The starting design is a 79-residue helical minibinder that rests its fourth helix against the target, a plant arsenate reductase (glutathione/glutaredoxin) from Pentapetalae.

Target sequence: MAARSITYITGSQLLSLKRLPNIAIVDVRDDERSYDGHIAGSLHFASDTFRDKIPSLIQAANGKDTLVFHCALSQVRGPKCARRLAEYLAESKDDAGIKNIMVLERGFNGWEASGRPVCRCTEVFCKGHTEQAQQ

Starting binder: SKEEKFEKMMEKIKKSLKERGVEDLADKVKSILSYSVKYPNRKKAFKEIKALLKKRIGKKAKDVVAYARELFIDFMNDN

A model of the two together, with the target as the first chain:
């Protein structure tokens, strides 16, 4: 079976998609999440252990048909992890209802630089707090 | 080989440094990263690189450091 295509989206597109209940945001940064903040609602699946954690990711994203990956810049770790998920699903009998695999272009750094919401909670699986003071 | 992959990583980092007018720092960055390959301490290595770049190009160092960090983590994960 051919792997799913990976599509790139902008921060503006992700803002729109976040209003929908079917979106999971997957942050594959490693140590950066401990001191740089994160996109509200995102799930942390560090890139260095990502392959082993794919079953856990699928579980955590239960009911989500669209997963949006990012790292700091989305140039290396984010696209790589997105492809690993696509390959895993292509080999699986059960795709867990996942229809779309996306990458947030410019990653967290682009999201932050554009003044979009940033959360600084300590949750590995963030509950969707909004931290932007000037909303 | 690991050595060839490390050199290819450094060529990408050097190009990013050149784009920001700090190509002269490439050897120092390479020295820091080479040391961190043998004696892993990624947090210390990138703290040093960030300080080095921030002195020269200020807040523009953030994206150069982030790019170098992404490349280095990928290199270490695959080797």

At the center, binder Glu70 reaches into a target loop, hydrogen bonding to the backbone of Ala72, Leu73 and Val76 and forming a salt bridge with target Arg77. Binder Asp63, Ala66 and Tyr67 gather around target Leu73. On either side, binder Lys62 pairs with target Glu112, and binder Asp74 and Asp78 with target Lys80.

All structures and binding effects here are computed, not measured. Each design edits the parent, meaning the best binder so far.

Q: What happens on changing isoleucine 73 to serine and asparagine 77 to lysine?

A: Predicted affinity decreases. In the parent, Ile73 lies against target Asp30 and Arg77, and binder Asn77 against target Asp48. The variant cannot be placed reliably, so its contacts are unknown. Serine may be too small to replace isoleucine, but either edit could be responsible.

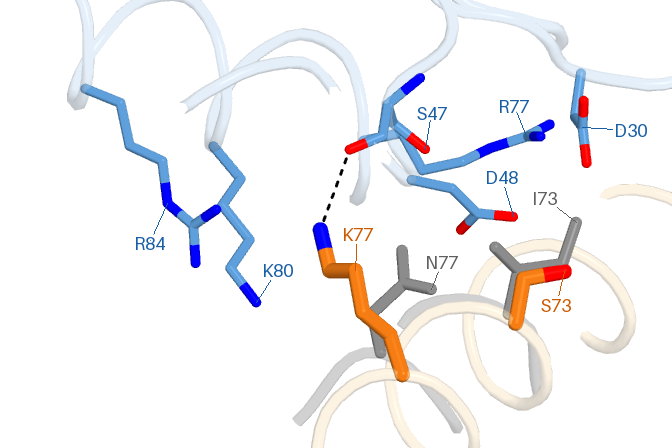
Isoleucine 73 to serine and asparagine 77 to lysine, with old side chains gray, new ones orange, and target residues, including Asp30, Asp48 and Arg77, blue. Here and below, any dashes link polar atoms that lie close in one sampled model; only those that persist from model to model count as bonds in the text.

Q: How about asparagine 77 to serine with aspartate 78 to threonine?

A: The modelled interaction gets weaker, and no dependable binding geometry emerges. Neutral threonine cannot reproduce the salt bridge from binder Asp78 to target Lys80, and the shorter serine may not reach target Asp48.

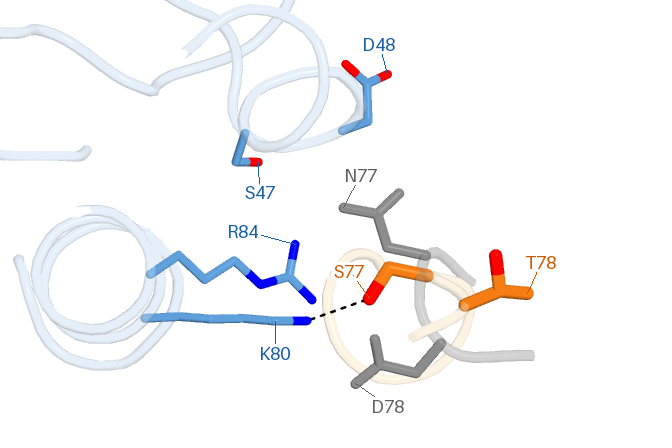
Asparagine 77 to serine and aspartate 78 to threonine, near target Ser47, Asp48, Lys80 and Arg84.

Q: What follows from lysine 62 to histidine and aspartate 78 to glutamine?

A: The pair is computed to be unfavorable. The parent's residues form salt bridges with target Glu112 and Lys80, respectively. The variant's placement is uncertain, but largely neutral replacements would plausibly loosen both ends of the interface.

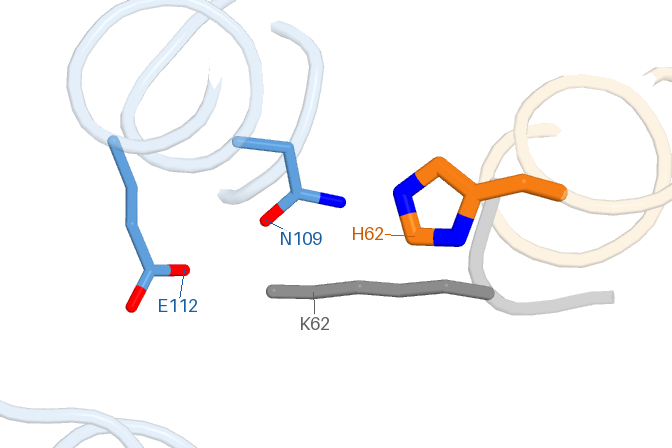
Lysine 62 to histidine, beside target Asn109 and Glu112.

Q: How does the binder respond to aspartate 63 to asparagine and alanine 66 to valine?

A: Its predicted affinity falls. Both original residues touch target Leu73. Branched valine may crowd a spot where alanine's methyl group fits, though there is no trustworthy structure to check, and the lost charge could also matter.

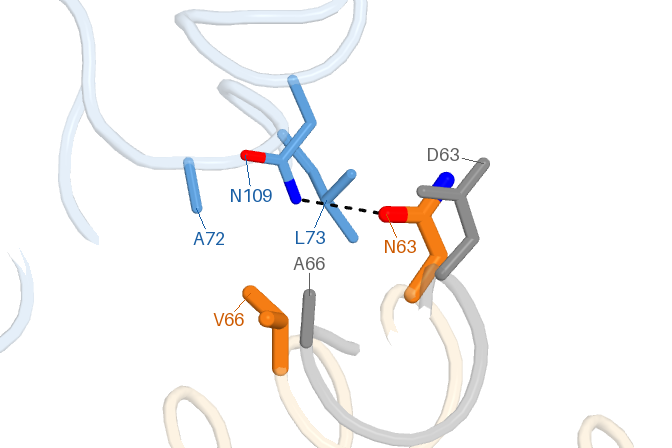
Aspartate 63 to asparagine and alanine 66 to valine, with target Ala72, Leu73 and Asn109.

Q: What about glutamate 70 to methionine and aspartate 74 to tyrosine?

A: This design is computed to be unfavorable, and its position on the target is unresolved. Methionine lacks the carboxylate that binds the target's loop backbone and Arg77, while tyrosine gives up the salt bridge to target Lys80. This positively charged patch probably prefers acidic partners.

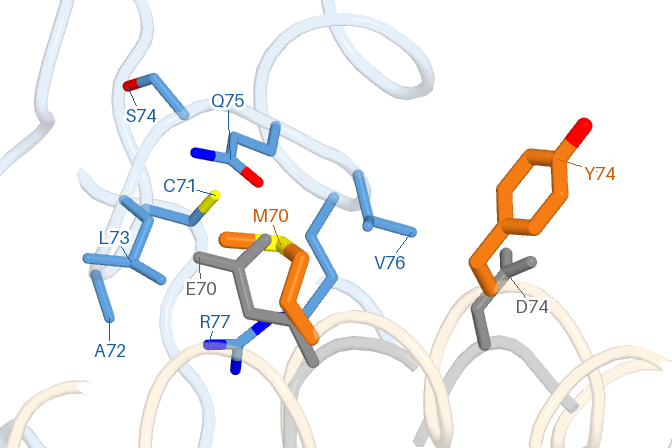
Glutamate 70 to methionine and aspartate 74 to tyrosine, overlaid on the parent's pose beside target Cys71 through Arg77.

Q: What comes of glutamate 70 to isoleucine with asparagine 77 to histidine?

A: The modelled interaction weakens, leaving no reliable view of the new contacts. Isoleucine's side chain cannot accept hydrogen bonds from the target loop, a likely cost, although histidine near target Asp48 may contribute.

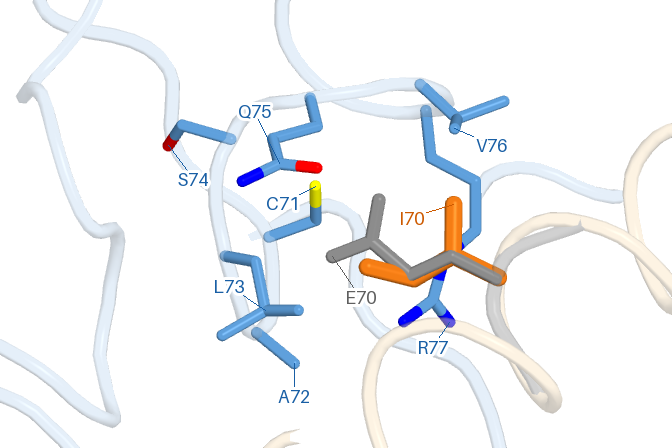
Glutamate 70 to isoleucine, superimposed on the parent's pose with target Cys71 through Arg77.

Q: What is the effect of arginine 69 to histidine and aspartate 78 to glutamate?

A: Predicted affinity increases, and this design becomes the parent. Binder Arg69 simply leaned on target Glu32, whereas histidine keeps that contact and hydrogen bonds to target Asp31 and Glu32. Binder Glu78 preserves the salt bridge to target Lys80. The new hydrogen bonds may explain the gain, but the longer acid could help too.

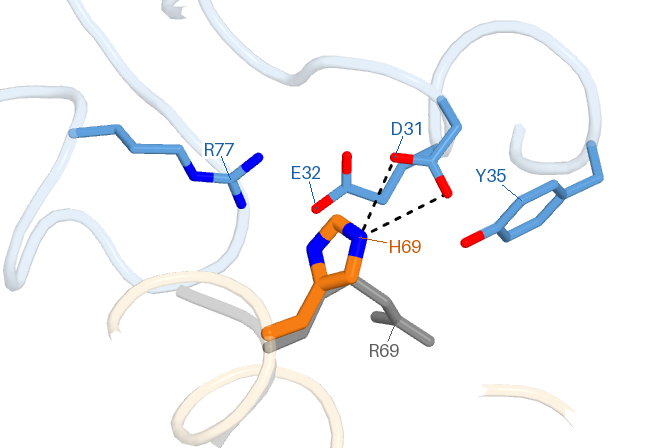
Arginine 69 to histidine, among target Asp31, Glu32, Tyr35 and Arg77.

Q: What does isoleucine 13 to valine, in the first helix, do?

A: The edit is computed to be favorable and is carried forward. Neither side chain makes lasting contact with the target, but elsewhere binder Asn77 gains a hydrogen bond to target Ser47. The smaller residue might shift how the helices settle together; the contacts offer no direct explanation.

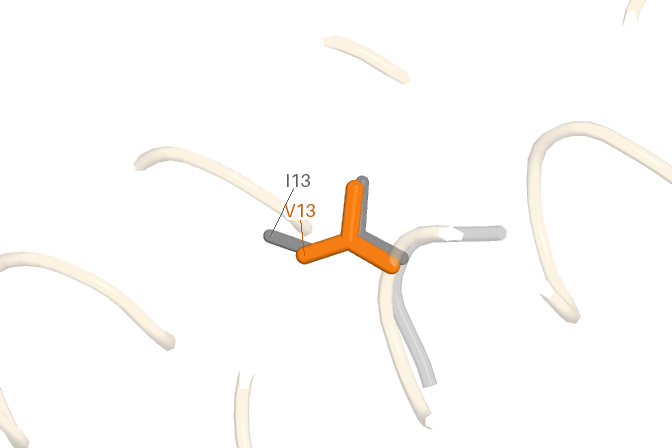
Isoleucine 13 to valine, with no target residue near enough to draw.

Q: How does alanine 66 to aspartate fare?

A: The modelled interaction gets weaker. Alanine's contact with target Leu73 gives way to a hydrogen bond with target Asn109. Binder Asp63 also bonds to that asparagine, and binder Tyr67 picks up target Leu73. However, binder Lys62 switches from target Glu112 to target Asp36, and binder Asn77 loses target Ser47. The new bonds apparently do not repay putting a charge beside a leucine and rearranging the interface.

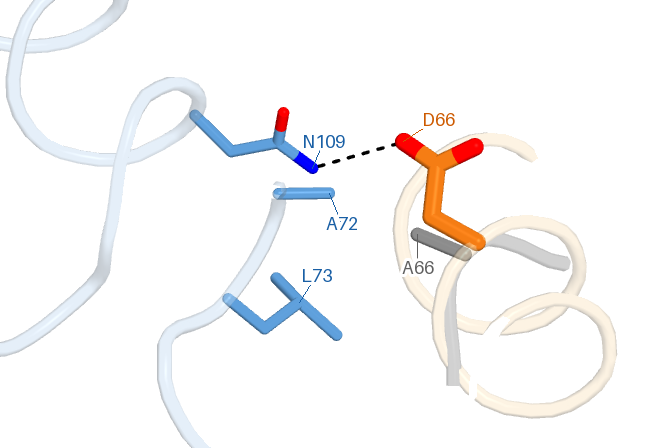
Alanine 66 to aspartate, next to target Ala72, Leu73 and Asn109.

Q: What results from arginine 42 to histidine, in the third helix, and lysine 62 to threonine?

A: Predicted affinity decreases sharply. The parent's Arg42 and Lys62 form salt bridges with target Asp31 and Glu112, respectively, and neither replacement holds a steady contact. Binder His69 also stops packing against target Glu32, as does binder Ile73 against target Asp30. Removing both bridges seems to loosen neighboring contacts.

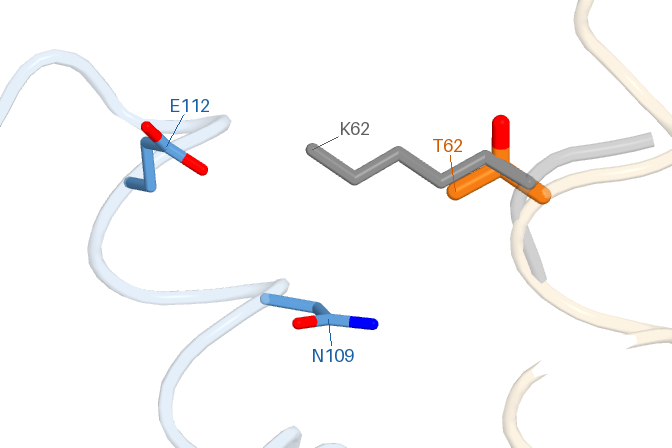
Lysine 62 to threonine, with target Asn109 and Glu112.

Q: What about arginine 42 to tyrosine and lysine 43 to tyrosine?

A: The modelled interaction gets stronger, making this the new parent. Binder Tyr42 only grazes target Asp31, but binder Tyr43 rests on target Tyr35, where lysine had no stable contact. Binder His69 loses its hydrogen bond to target Glu32. Aromatic packing may outweigh the losses, and the salt bridge from binder position 42 is evidently dispensable here.

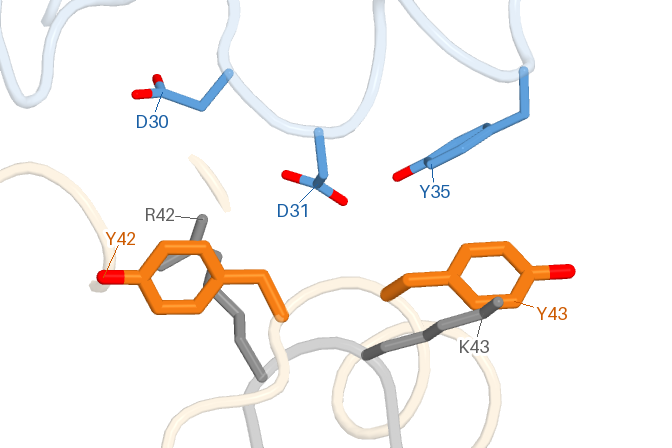
Arginine 42 to tyrosine and lysine 43 to tyrosine, near target Asp30, Asp31 and Tyr35.

Q: What happens with serine 36 to glutamine, in the second helix, and tyrosine 43 back to lysine?

A: Predicted affinity rises, and both edits are kept. Binder position 36 has no persistent target contact before or after, while the restored Lys43 now lies against target Tyr35, so that contact needs no ring from the binder. Binder Tyr42 settles onto target Asp31, binder Asp63 meets target Leu73, and binder Glu70 adds a hydrogen bond to the backbone of target Gln75. The benefit looks indirect and cannot be assigned to either edit.

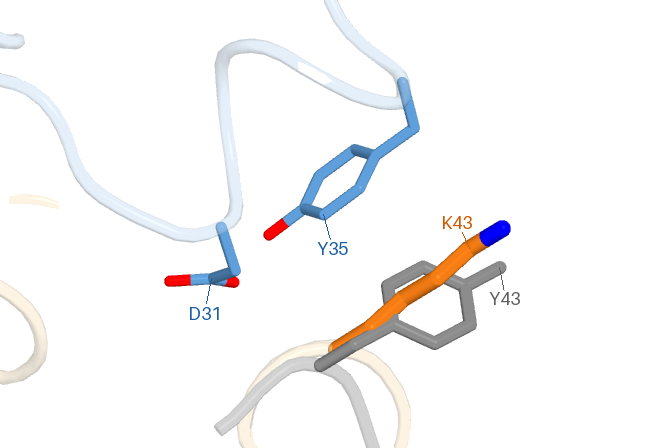
Tyrosine 43 to lysine, beside target Asp31 and Tyr35.

Q: How do histidine 69 back to arginine and glutamate 70 to phenylalanine perform?

A: Together they are computed to be highly unfavorable, with no credible docked arrangement. The parent's His69 hydrogen bonds to target Asp31, and its Glu70 engages the target's loop backbone and Arg77. A bulky, uncharged ring probably suits that polar site poorly, and the reversion may add to the cost.

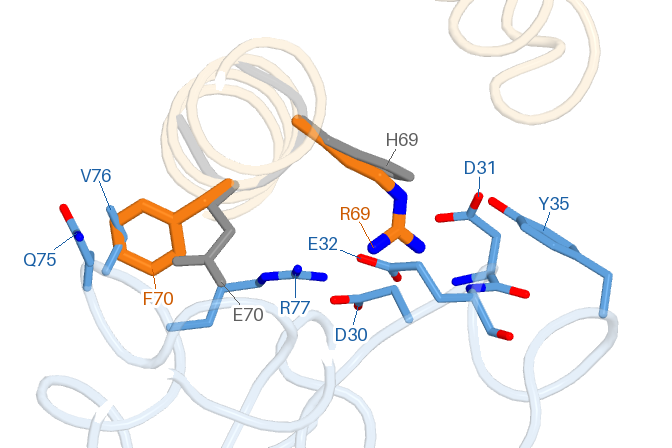
Histidine 69 to arginine and glutamate 70 to phenylalanine, laid over the parent's pose near target Asp31, Glu32, Val76 and Arg77.

Q: What does asparagine 77 to phenylalanine do alone?

A: Predicted affinity decreases. Phenylalanine still touches target Asp48 but cannot make asparagine's hydrogen bond to target Ser47. This suggests that the polar amide is worth more here than added bulk.

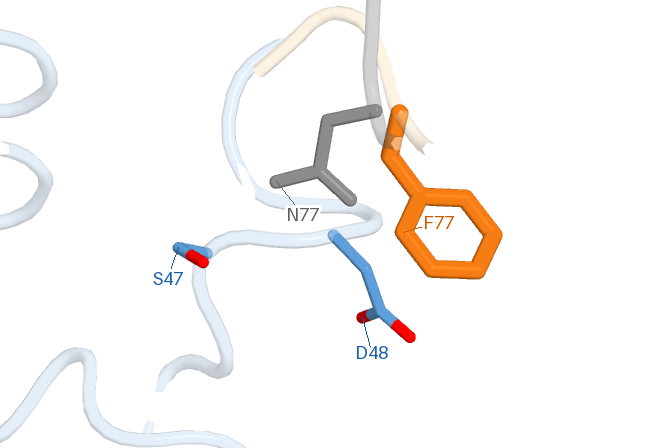
Asparagine 77 to phenylalanine, with target Ser47 and Asp48.

Q: What follows from isoleucine 73 to leucine and glutamate 78 to serine?

A: The modelled interaction gets much weaker, and the binder's placement becomes doubtful. The parent's Glu78 now bridges to both Lys80 and Arg84 of the target, which short, neutral serine cannot do. Leucine's different branching may also fit less well against target Asp30 and Arg77.

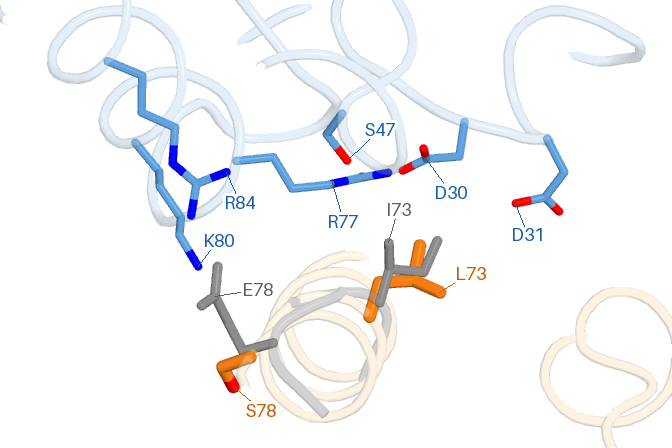
Isoleucine 73 to leucine and glutamate 78 to serine, near target Asp30, Arg77, Lys80 and Arg84.

Q: How about leucine 71 to arginine with aspartate 74 to glutamate?

A: Predicted affinity drops steeply. In the parent, Leu71 just brushes target Val76, while binder Asp74 lies against that valine and pairs with target Lys80. The new contacts cannot be established. Arginine might be repelled by this basic region, or glutamate might be too long despite keeping the charge.

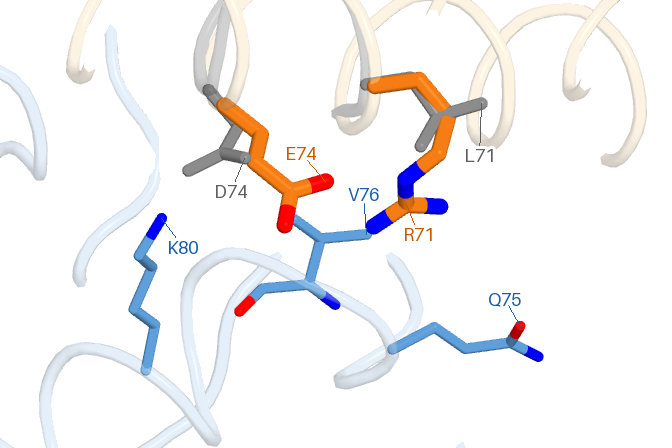
Leucine 71 to arginine and aspartate 74 to glutamate, overlaid on the parent's pose with target Gln75, Val76 and Lys80.

Q: What comes of alanine 66 to asparagine and isoleucine 73 to lysine?

A: The combination is computed to be strongly unfavorable and yields no well-defined complex. Two nonpolar side chains are replaced, one against target Leu73 and the other against target Asp30 and Arg77. Polar substitutes probably disturb that packing, and lysine may also repel the arginine.

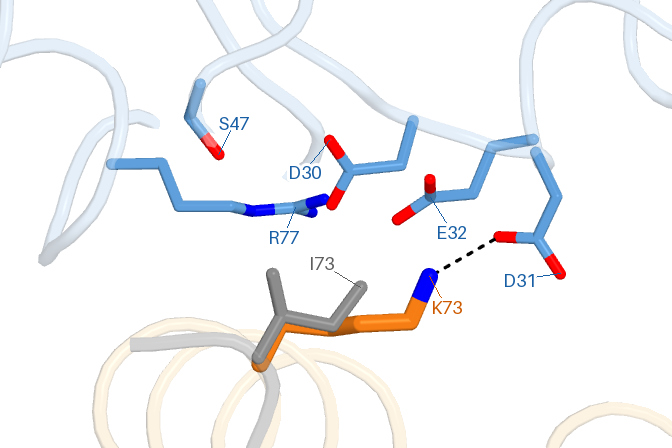
Isoleucine 73 to lysine, among target Asp30, Asp31, Glu32, Ser47 and Arg77.

The best design overall carries isoleucine 13 to valine, serine 36 to glutamine, arginine 42 to tyrosine, arginine 69 to histidine and aspartate 78 to glutamate. Its modelled interaction is far stronger than the starting design's, and its interface is predicted with confidence.

Final binder: SKEEKFEKMMEKVKKSLKERGVEDLADKVKSILSYQVKYPNYKKAFKEIKALLKKRIGKKAKDVVAYAHELFIDFMNEN

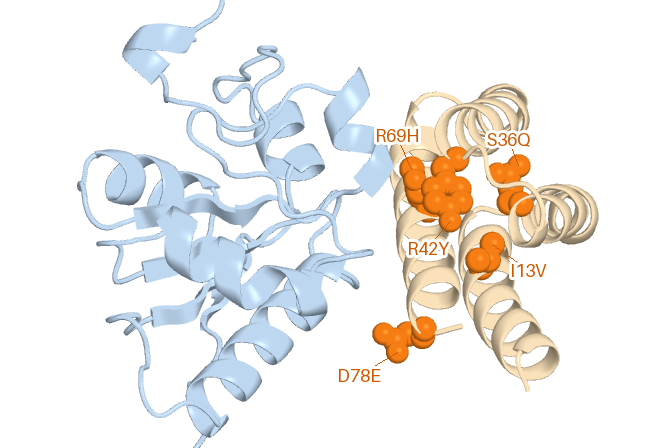
The whole final complex, with the target pale blue, the binder pale orange, and side chains that differ from the start as orange spheres.

For this target, the predictions favor a helix that presents Glu70 to the target's loop backbone and Arg77, with binder Asp74 facing target Lys80 and binder Glu78 reaching target Lys80 and Arg84. They favor compact nonpolar residues alongside: binder Ala66 against target Leu73, and binder Ile73 against target Asp30 and Arg77. Polar partners complete the face, with binder Lys62, Asp63, His69 and Asn77 meeting target Glu112, Asn109, Asp31 and Ser47, respectively. From the third helix, binder Tyr42 and Lys43 add packing against target Asp31 and Tyr35.

The predictions most directly disfavor aspartate at binder position 66 and phenylalanine at 77, each tested alone. On the less specific evidence of paired edits, they also argue against removing the charge at binder positions 62, 70, 74 or 78, or replacing the isoleucine at 73.